A phenylalanine on one strand of the target, chloroplastic 30S ribosomal protein 3 from Euglenaceae, touched four side chains of the starting minibinder. Around it, the binder's two contacting helices met a mix of greasy and polar surfaces. All structures and binding outcomes here were computed, not measured.

Target: METNFIILRFLWLEKSIAVSLDYSVENNSFPLTEYYFWPQSDAWDDIRIFLENSTWITQSESIYLLNTLTEVINYWQDKNEHDLKNLENAIKLFTRVRFVNS

Starting binder: NEEEEYEKIKRINQRRAYEFLMQMEEKYEKVMNDPDADPKDVKLVTIFYKQAKKRFSRFLKDLSPEETEKLIKKLKKEYEEARQ

Here is the predicted structure of the unmutated complex.
């Protein structure tokens, strides 16, 4: 059961959404990357580059993570407001990622 | 505003880079001192430790030695406080 080793972590902000990759093992996690911004910077491409340079990550897992990242970014982008209610809805929808309200 | 969010995240990234470095330094020492350590864990922790050093060094790139010492003292204090 190795599915919890890499997880996307999002900061849900008013003008941006930030994303990092964390390495999660049971009760601990490590921040594998810094937080990358969207849309003021291209966080999707930043995560893609990290994944491509990480030979210890399978291509299948990389594709899954990038597809999930796309879904969350699109969800965030489609909202008129980025308040707590919309964050709570995102948490319910995307159960395989972590959200933080900063 | 966007500028405030940007600056907040930059400070968070500095803190997280230091945290990652401290965590990986501890794990690296543990695996290197464990004769029964799984070779796969040794390899992975070594990769993470190298990445942690590289990431943190980027924040120091343009700092004077005095500025570097001040930043590290600040980050160390914050790290120790968060662990209490």
């Amino acid at each position: 059961m190795e599915t919890n080793f890499i997880i996307l972590r999002f900061l849900w902000l008013e003008k941006s959404i930030a994303v990092s990759l964390d390495y999660s093992v049971e009760n601990n996690s490590f921040p594998l990357t810094e937080y990358y911004f969207w849309p003021q910077s291209d966080a999707w491409d930043d995560i893609r580059i990290f994944l491509e340079n990480s030979t210890w990550i399978t291509q299948s897992e990389s594709i899954y993570l990038l597809n999930t990242l796309t879904e969350v970014i699109n969800y965030w982008q489609d909202k008129n407001e980025h308040d707590l209610k919309n964050l709570e809805n995102a948490i319910k929808l995307f159960t395989r990622v972590r959200f933080v309200n900063s | 505003n966007e500028e405030e969010e940007y600056e907040k995240i930059k400070r968070i990234n500095q803190r997280r880079a230091y945290e990652f470095l401290m965590q990986m330094e501890e794990k690296y020492e543990k695996v290197m001192n464990d004769p029964d350590a799984d070779p796969k864990d040794v390899k992975l922790v070594t990769i993470f430790y190298k990445q942690a050093k590289k990431r943190f060094s980027r924040f120091l790139k343009d700092l004077s030695p005095e500025e570097t010492e001040k930043l590290i003292k600040k980050l160390k204090k914050e790290y120790e406080e968060a662990r209490q």

Each variant was built on the working design, the best so far. Changed residues belong to the binder, and the residues they touch belong to the target.

## Lys8 and Arg58

The first variant combined Lys8→Glu and Arg58→His. Lys8, on helix 1, had hydrogen-bonded to target Ser102, and Arg58, on helix 2, had formed a salt bridge with Glu34. Incorporating both was predicted to leave affinity about the same. Neither replacement held a steady contact, suggesting that the original links were dispensable, though a new bond from binder Asn13 to Glu34 may have compensated. The starting design stayed.

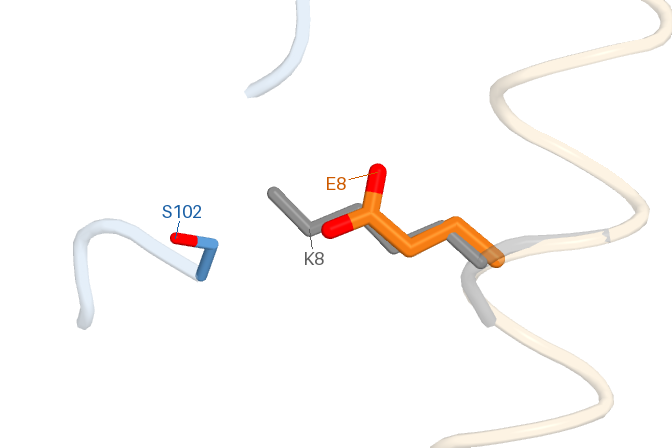
Lys8→Glu near target Ser102, with the old side chain gray, the new one orange and the target blue. The close-ups each come from a single predicted structure, whose polar contacts are dashed; the description keeps to bonds found in a majority of the models.

## Lys8 and Arg55

Lys8→Gly came with Arg55→Ala on helix 2, where arginine had hydrogen-bonded to the backbone of Pro31 and Leu32 and rested against Thr33. Our calculations indicated that the pair strongly disfavored complex formation. Neither small residue kept a contact. Since Lys8 had just been replaced at little apparent cost, Arg55 was the likelier loss, although glycine can also destabilize a helix.

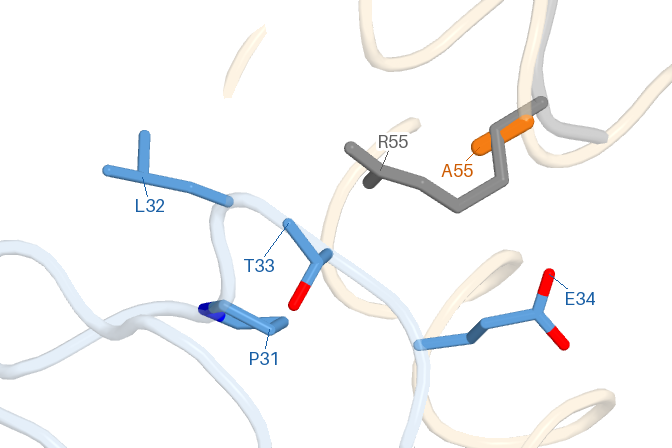
Arg55→Ala beside target Pro31, Leu32, Thr33 and Glu34.

## Glu5 and Ile9

Next came Glu5→Leu and Ile9→Val on helix 1. Glu5 had lain against Leu13 and Lys15, hydrogen-bonding to Ser16 and the backbone of Glu14 and Lys15. Ile9 had touched Leu13 and Phe37. The mutant was expected to bind less avidly than the working design. Leu5 kept only Leu13, and Val9 only Phe37. Leucine's side chain cannot hydrogen-bond, which plausibly loosened the hold on this target loop.

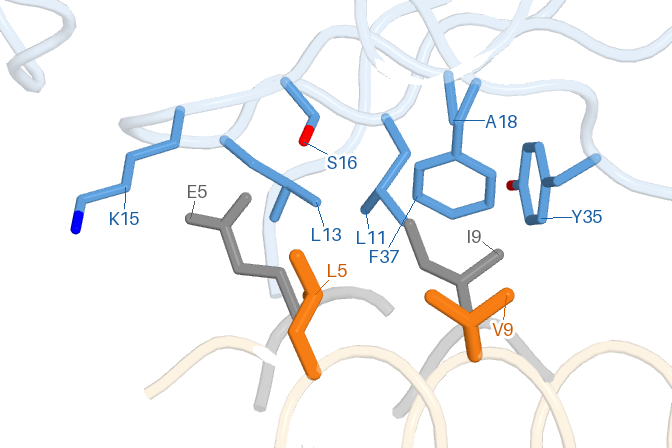
Glu5→Leu and Ile9→Val near target Leu13, Lys15, Ser16 and Phe37.

## Arg55

Arg55→Phe, made alone, replaced the side chain bonded to the backbone of Pro31 and Leu32. With this change, predicted affinity fell sharply. The ring lay against Thr33 and Glu34 but made neither bond. Backbone carbonyls need hydrogen-bond donors, and bulk was apparently no substitute.

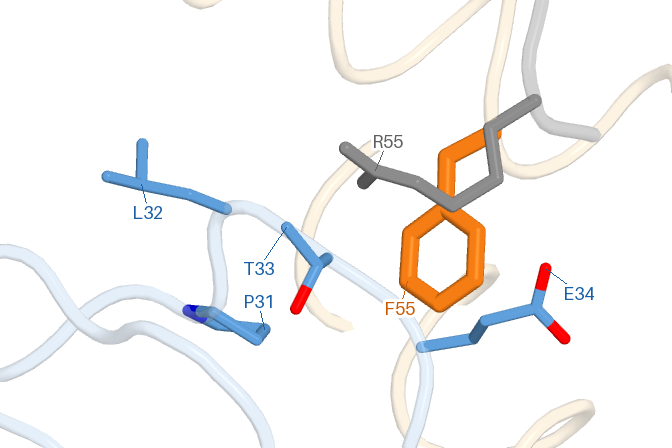
Arg55→Phe beside target Pro31, Leu32, Thr33 and Glu34.

## Asn13 and Gln23

This variant paired Asn13→Thr with Gln23→Met, both on helix 1. Asn13 had nestled against Glu34 and Tyr35, bonding to the latter's backbone, while Gln23 had touched Phe30, the phenylalanine on the strand. Judged against the working design, the pair gave much weaker predicted binding. The model could not place the binder reliably, so no new contacts could be read.

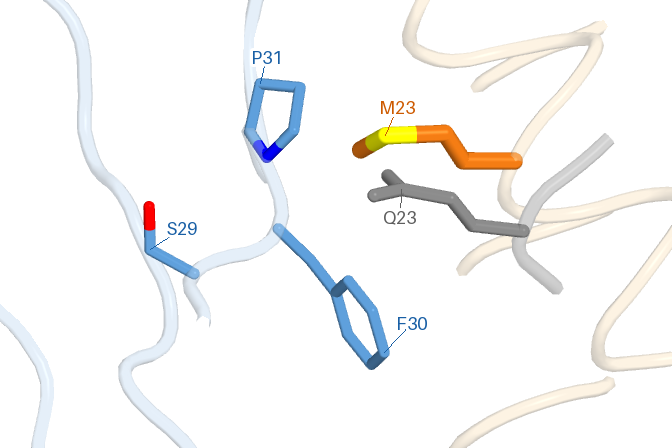
Gln23→Met near target Ser29, Phe30 and Pro31.

## Asn13 and Met24

Asn13→Tyr altered the partner of Tyr35 again, alongside Met24→Tyr at another contact with Phe30. Incorporating the two was predicted to reduce affinity greatly. Once more, the binding position was uncertain. Both such variants had lost Asn13, hinting that its compact amide mattered, though neither isolated it.

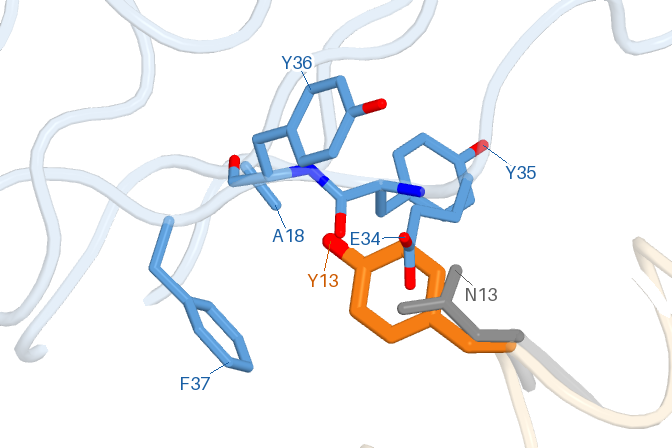
Asn13→Tyr, with the variant laid onto the earlier design's pose, near target Glu34, Tyr35 and Phe37.

## Glu5 and Tyr6

Glu5→Lys reversed the charge facing the loop from Leu13 to Ser16, and Tyr6→Ile replaced a ring that had touched Phe37. The calculations indicated that this combination strongly disfavored the complex. Both positions lost steady contact. Lysine cannot accept hydrogen bonds as glutamate does, and target Lys15 may have repelled it.

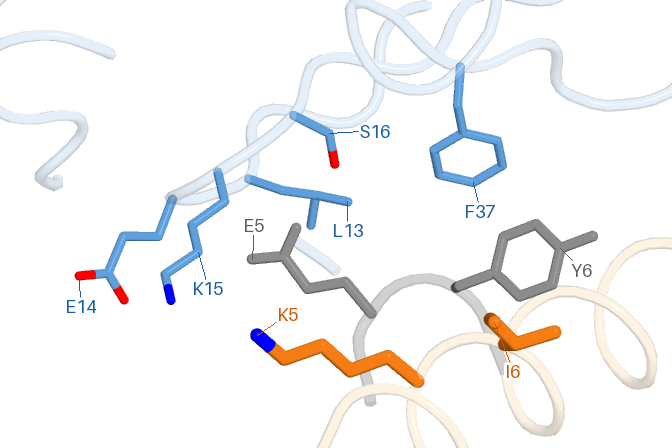
Glu5→Lys and Tyr6→Ile near target Leu13 to Ser16 and Phe37.

## Tyr6

Tyr6→Met changed that neighbor of Phe37 alone. The mutant was expected to bind more avidly, and it became the working design. Methionine lay against Gln40 here and against Phe37 in later models. Its flexible chain may have fitted more easily than a rigid ring, but the contacts offered no clear explanation.

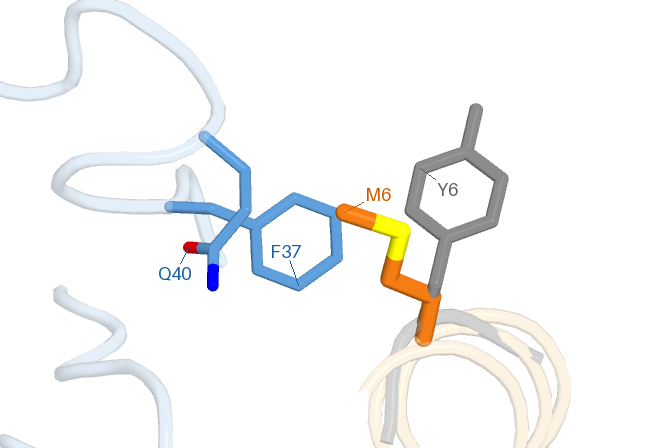
Tyr6→Met beside target Phe37 and Gln40.

## Glu5 and Phe48

Glu5→Asp shortened the loop-binding side chain, while Phe48→Tyr added a hydroxyl to a helix 2 ring set among Tyr23, Leu32 and Trp56. With both changes, predicted affinity dropped steeply. Asp5 kept backbone bonds to Lys15 and Ser16 but lost those to the Glu14 backbone and Ser16 side chain. Tyr48 touched only Leu32, and binder Leu44 lost Tyr23 and Trp56. Shorter reach, a polar group in a greasy patch, or both could have been responsible.

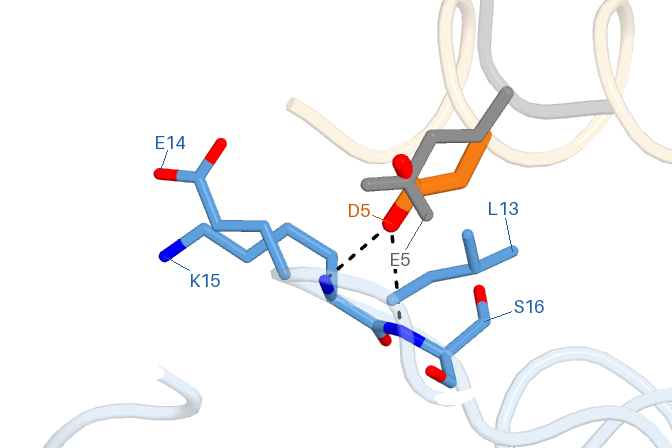
Glu5→Asp beside target Leu13, Glu14, Lys15 and Ser16.

## Glu5 and Gln23

Glu5→Leu again removed the carboxylate bonded to the loop, now with Gln23→Ile beside Phe30. Relative to the working design, modelled binding was diminished. Ile23 still touched Phe30, but Leu5 left the loop for Gln40. The missing hydrogen bonds were again a plausible cause.

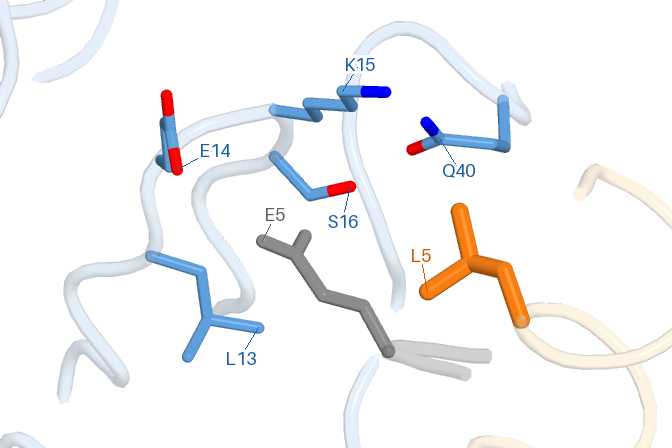
Glu5→Leu near target Leu13 to Ser16 and Gln40.

## Phe20 and Gln23

Phe20→Met and Gln23→Arg changed two helix 1 neighbors of Phe30, the first of which had also touched Pro31. Incorporating them was predicted to weaken binding substantially. Met20 shifted to Pro31, Leu32 and Thr33, and Arg23 bonded to the Ser29 backbone. Both had left Phe30, and poorer coverage of that ring may have been the cost.

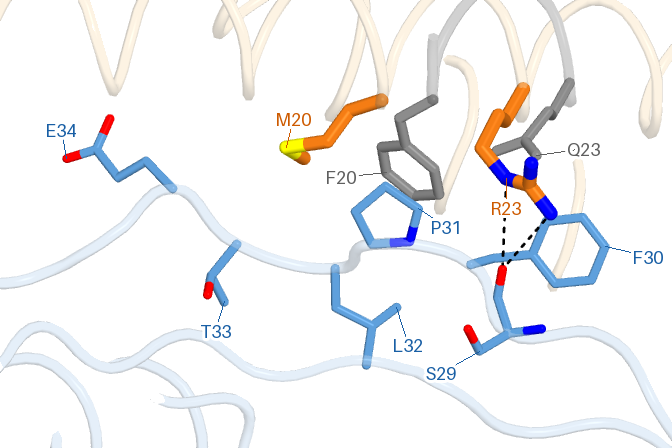
Phe20→Met and Gln23→Arg along target Ser29 to Glu34.

## Phe20 and Gln51

Phe20→Gly removed the ring against Phe30 and Pro31, and Gln51→Ile replaced a helix 2 residue that had only grazed Phe50. Our calculations indicated that the pair favored complex formation, and both were carried forward. Gly20 hardly reached Phe30, but Ile51 pressed against Phe30 and Phe50. Binder Phe48 and Ala52 also gained Phe30, while binder Lys27 lost it. Helix 2 seemed to have taken over covering the ring, perhaps using room that glycine freed.

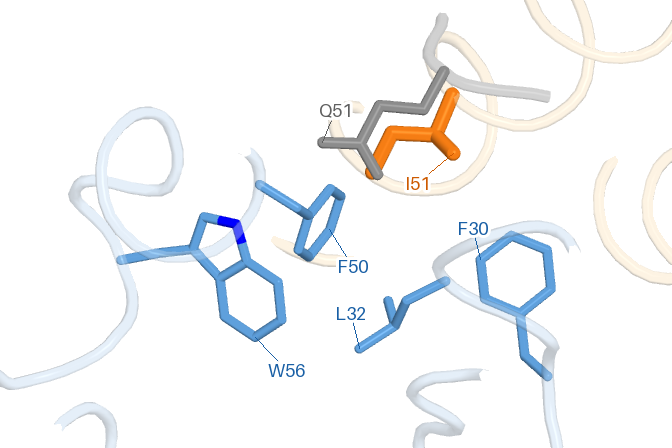
Gln51→Ile among target Phe30, Leu32, Phe50 and Trp56.

## Lys8 and Ile9

Lys8→Arg was joined by Ile9→Val. By then Lys8 had no stable partner, and Ile9 touched Leu11, Leu13 and Phe37. This mutant was expected to bind more tightly and became the working design. Arg8 bonded to the Asn101 backbone, and Val9 sat among Leu11, Tyr35 and Phe37. Either arginine's reach or valine's fit could have helped. Valine's earlier setback may therefore have come from the accompanying Glu5→Leu.

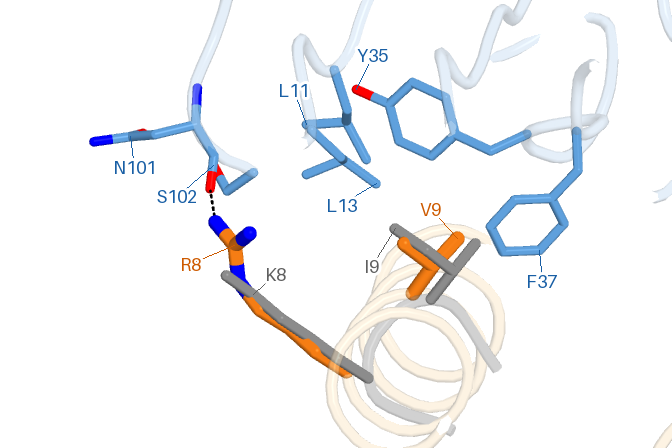
Ile9→Val and Lys8→Arg near target Leu11, Tyr35, Phe37 and Asn101.

## Val9 and Ile51

Val9→Ile restored the larger residue beside Leu11, Tyr35 and Phe37, while Ile51→Ala trimmed the side chain touching Phe30, Leu32 and Phe50. With these changes, predicted affinity decreased sharply. Ile9 touched Phe37 and Gln40, and Ala51 held no contact. Emptying the greasy site at position 51 probably hurt, though the reversal at 9 may have contributed.

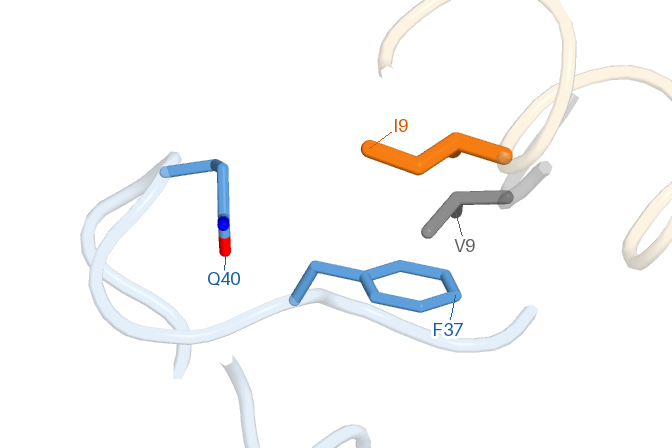
Val9→Ile near target Phe37 and Gln40, with the old binder laid onto the new pose.

## Leu44

Leu44→Ile reshaped a helix 2 residue lying against Tyr23 and Trp56. Judged against the working design, it made little difference to predicted binding, and leucine stayed. Isoleucine kept only Trp56, suggesting that this position's contact with Tyr23 counted for little.

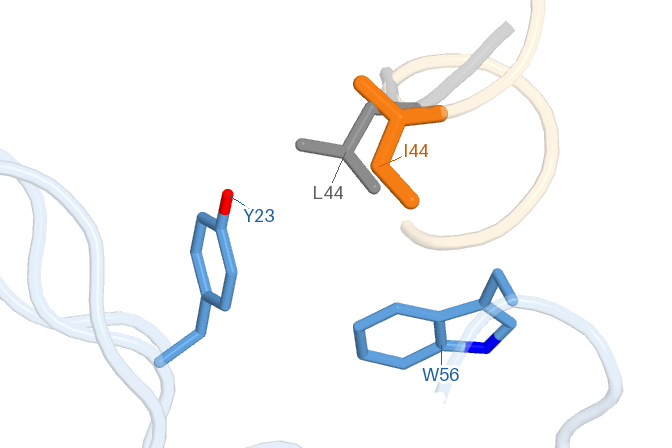
Leu44→Ile beside target Tyr23 and Trp56.

## Met6 and Ile12

Met6→Val shortened a contact with Phe37, and Ile12→Ser replaced a helix 1 residue touching Tyr35 and Ser102. Incorporating both was predicted to reduce affinity greatly. Val6 still reached Phe37, but Ser12 only brushed Tyr35, and binder Arg8 and Ile51 lost Asn101 and Phe30, respectively. Serine was probably too small and polar to cover the tyrosine, although valine could have shared the blame.

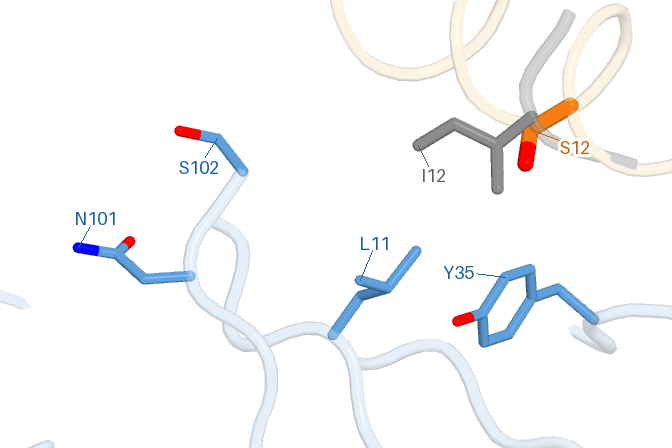
Ile12→Ser near target Leu11, Tyr35, Asn101 and Ser102.

## Val9 and Gly20

Val9→Ala shrank the residue among Leu11, Tyr35 and Phe37, and Gly20→Ser added a side chain where glycine had skimmed Phe30 and Pro31. The calculations indicated that the pair disfavored complex formation, so neither was kept. Ala9 retained only Phe37, and Ser20 touched Pro31. Alanine likely underfilled its site, though serine's effect could not be separated.

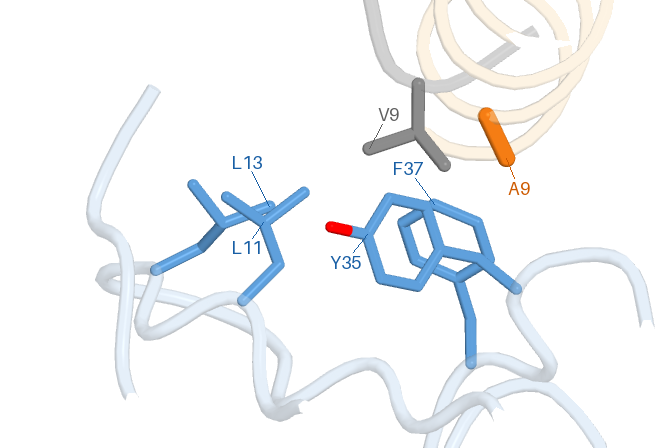
Val9→Ala near target Leu11, Leu13, Tyr35 and Phe37.

## What the target wants

The best design carried Tyr6→Met, Lys8→Arg, Ile9→Val, Phe20→Gly and Gln51→Ile. It was predicted to bind far better than the start, with a confidently modelled interface.

Final binder: NEEEEMERVKRINQRRAYEGLMQMEEKYEKVMNDPDADPKDVKLVTIFYKIAKKRFSRFLKDLSPEETEKLIKKLKKEYEEARQ

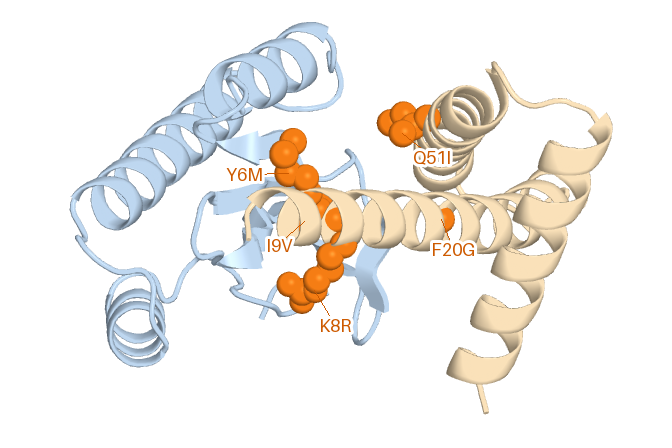
The final complex, with the target pale blue, the binder pale orange and side chains that differ from the start as orange spheres.

The predictions favored nonpolar side chains on two target patches. Binder Phe48 and Ile51, with Leu44 nearby and glycine at 20, covered the one formed by Tyr23, Phe30, Leu32, Phe50 and Trp56. Binder Met6, Val9 and Ile12 covered Leu11, Tyr35 and Phe37.

They also favored polar groups that reached the target's backbone: binder Glu5 at the Glu14 loop, Asn13 at Tyr35, Arg55 at Pro31 and Leu32, and possibly Arg8 at Asn101. Binder Arg16 formed a salt bridge with target Asp22 but was never varied, while binder positions 44 and 58 showed some tolerance.

The models argued against replacing binder Glu5, Asn13 or Arg55, adding a hydroxyl at 48, or putting very small residues at 9, 12 or 51. Of these cautions, only the one for Arg55 rested on a change made alone.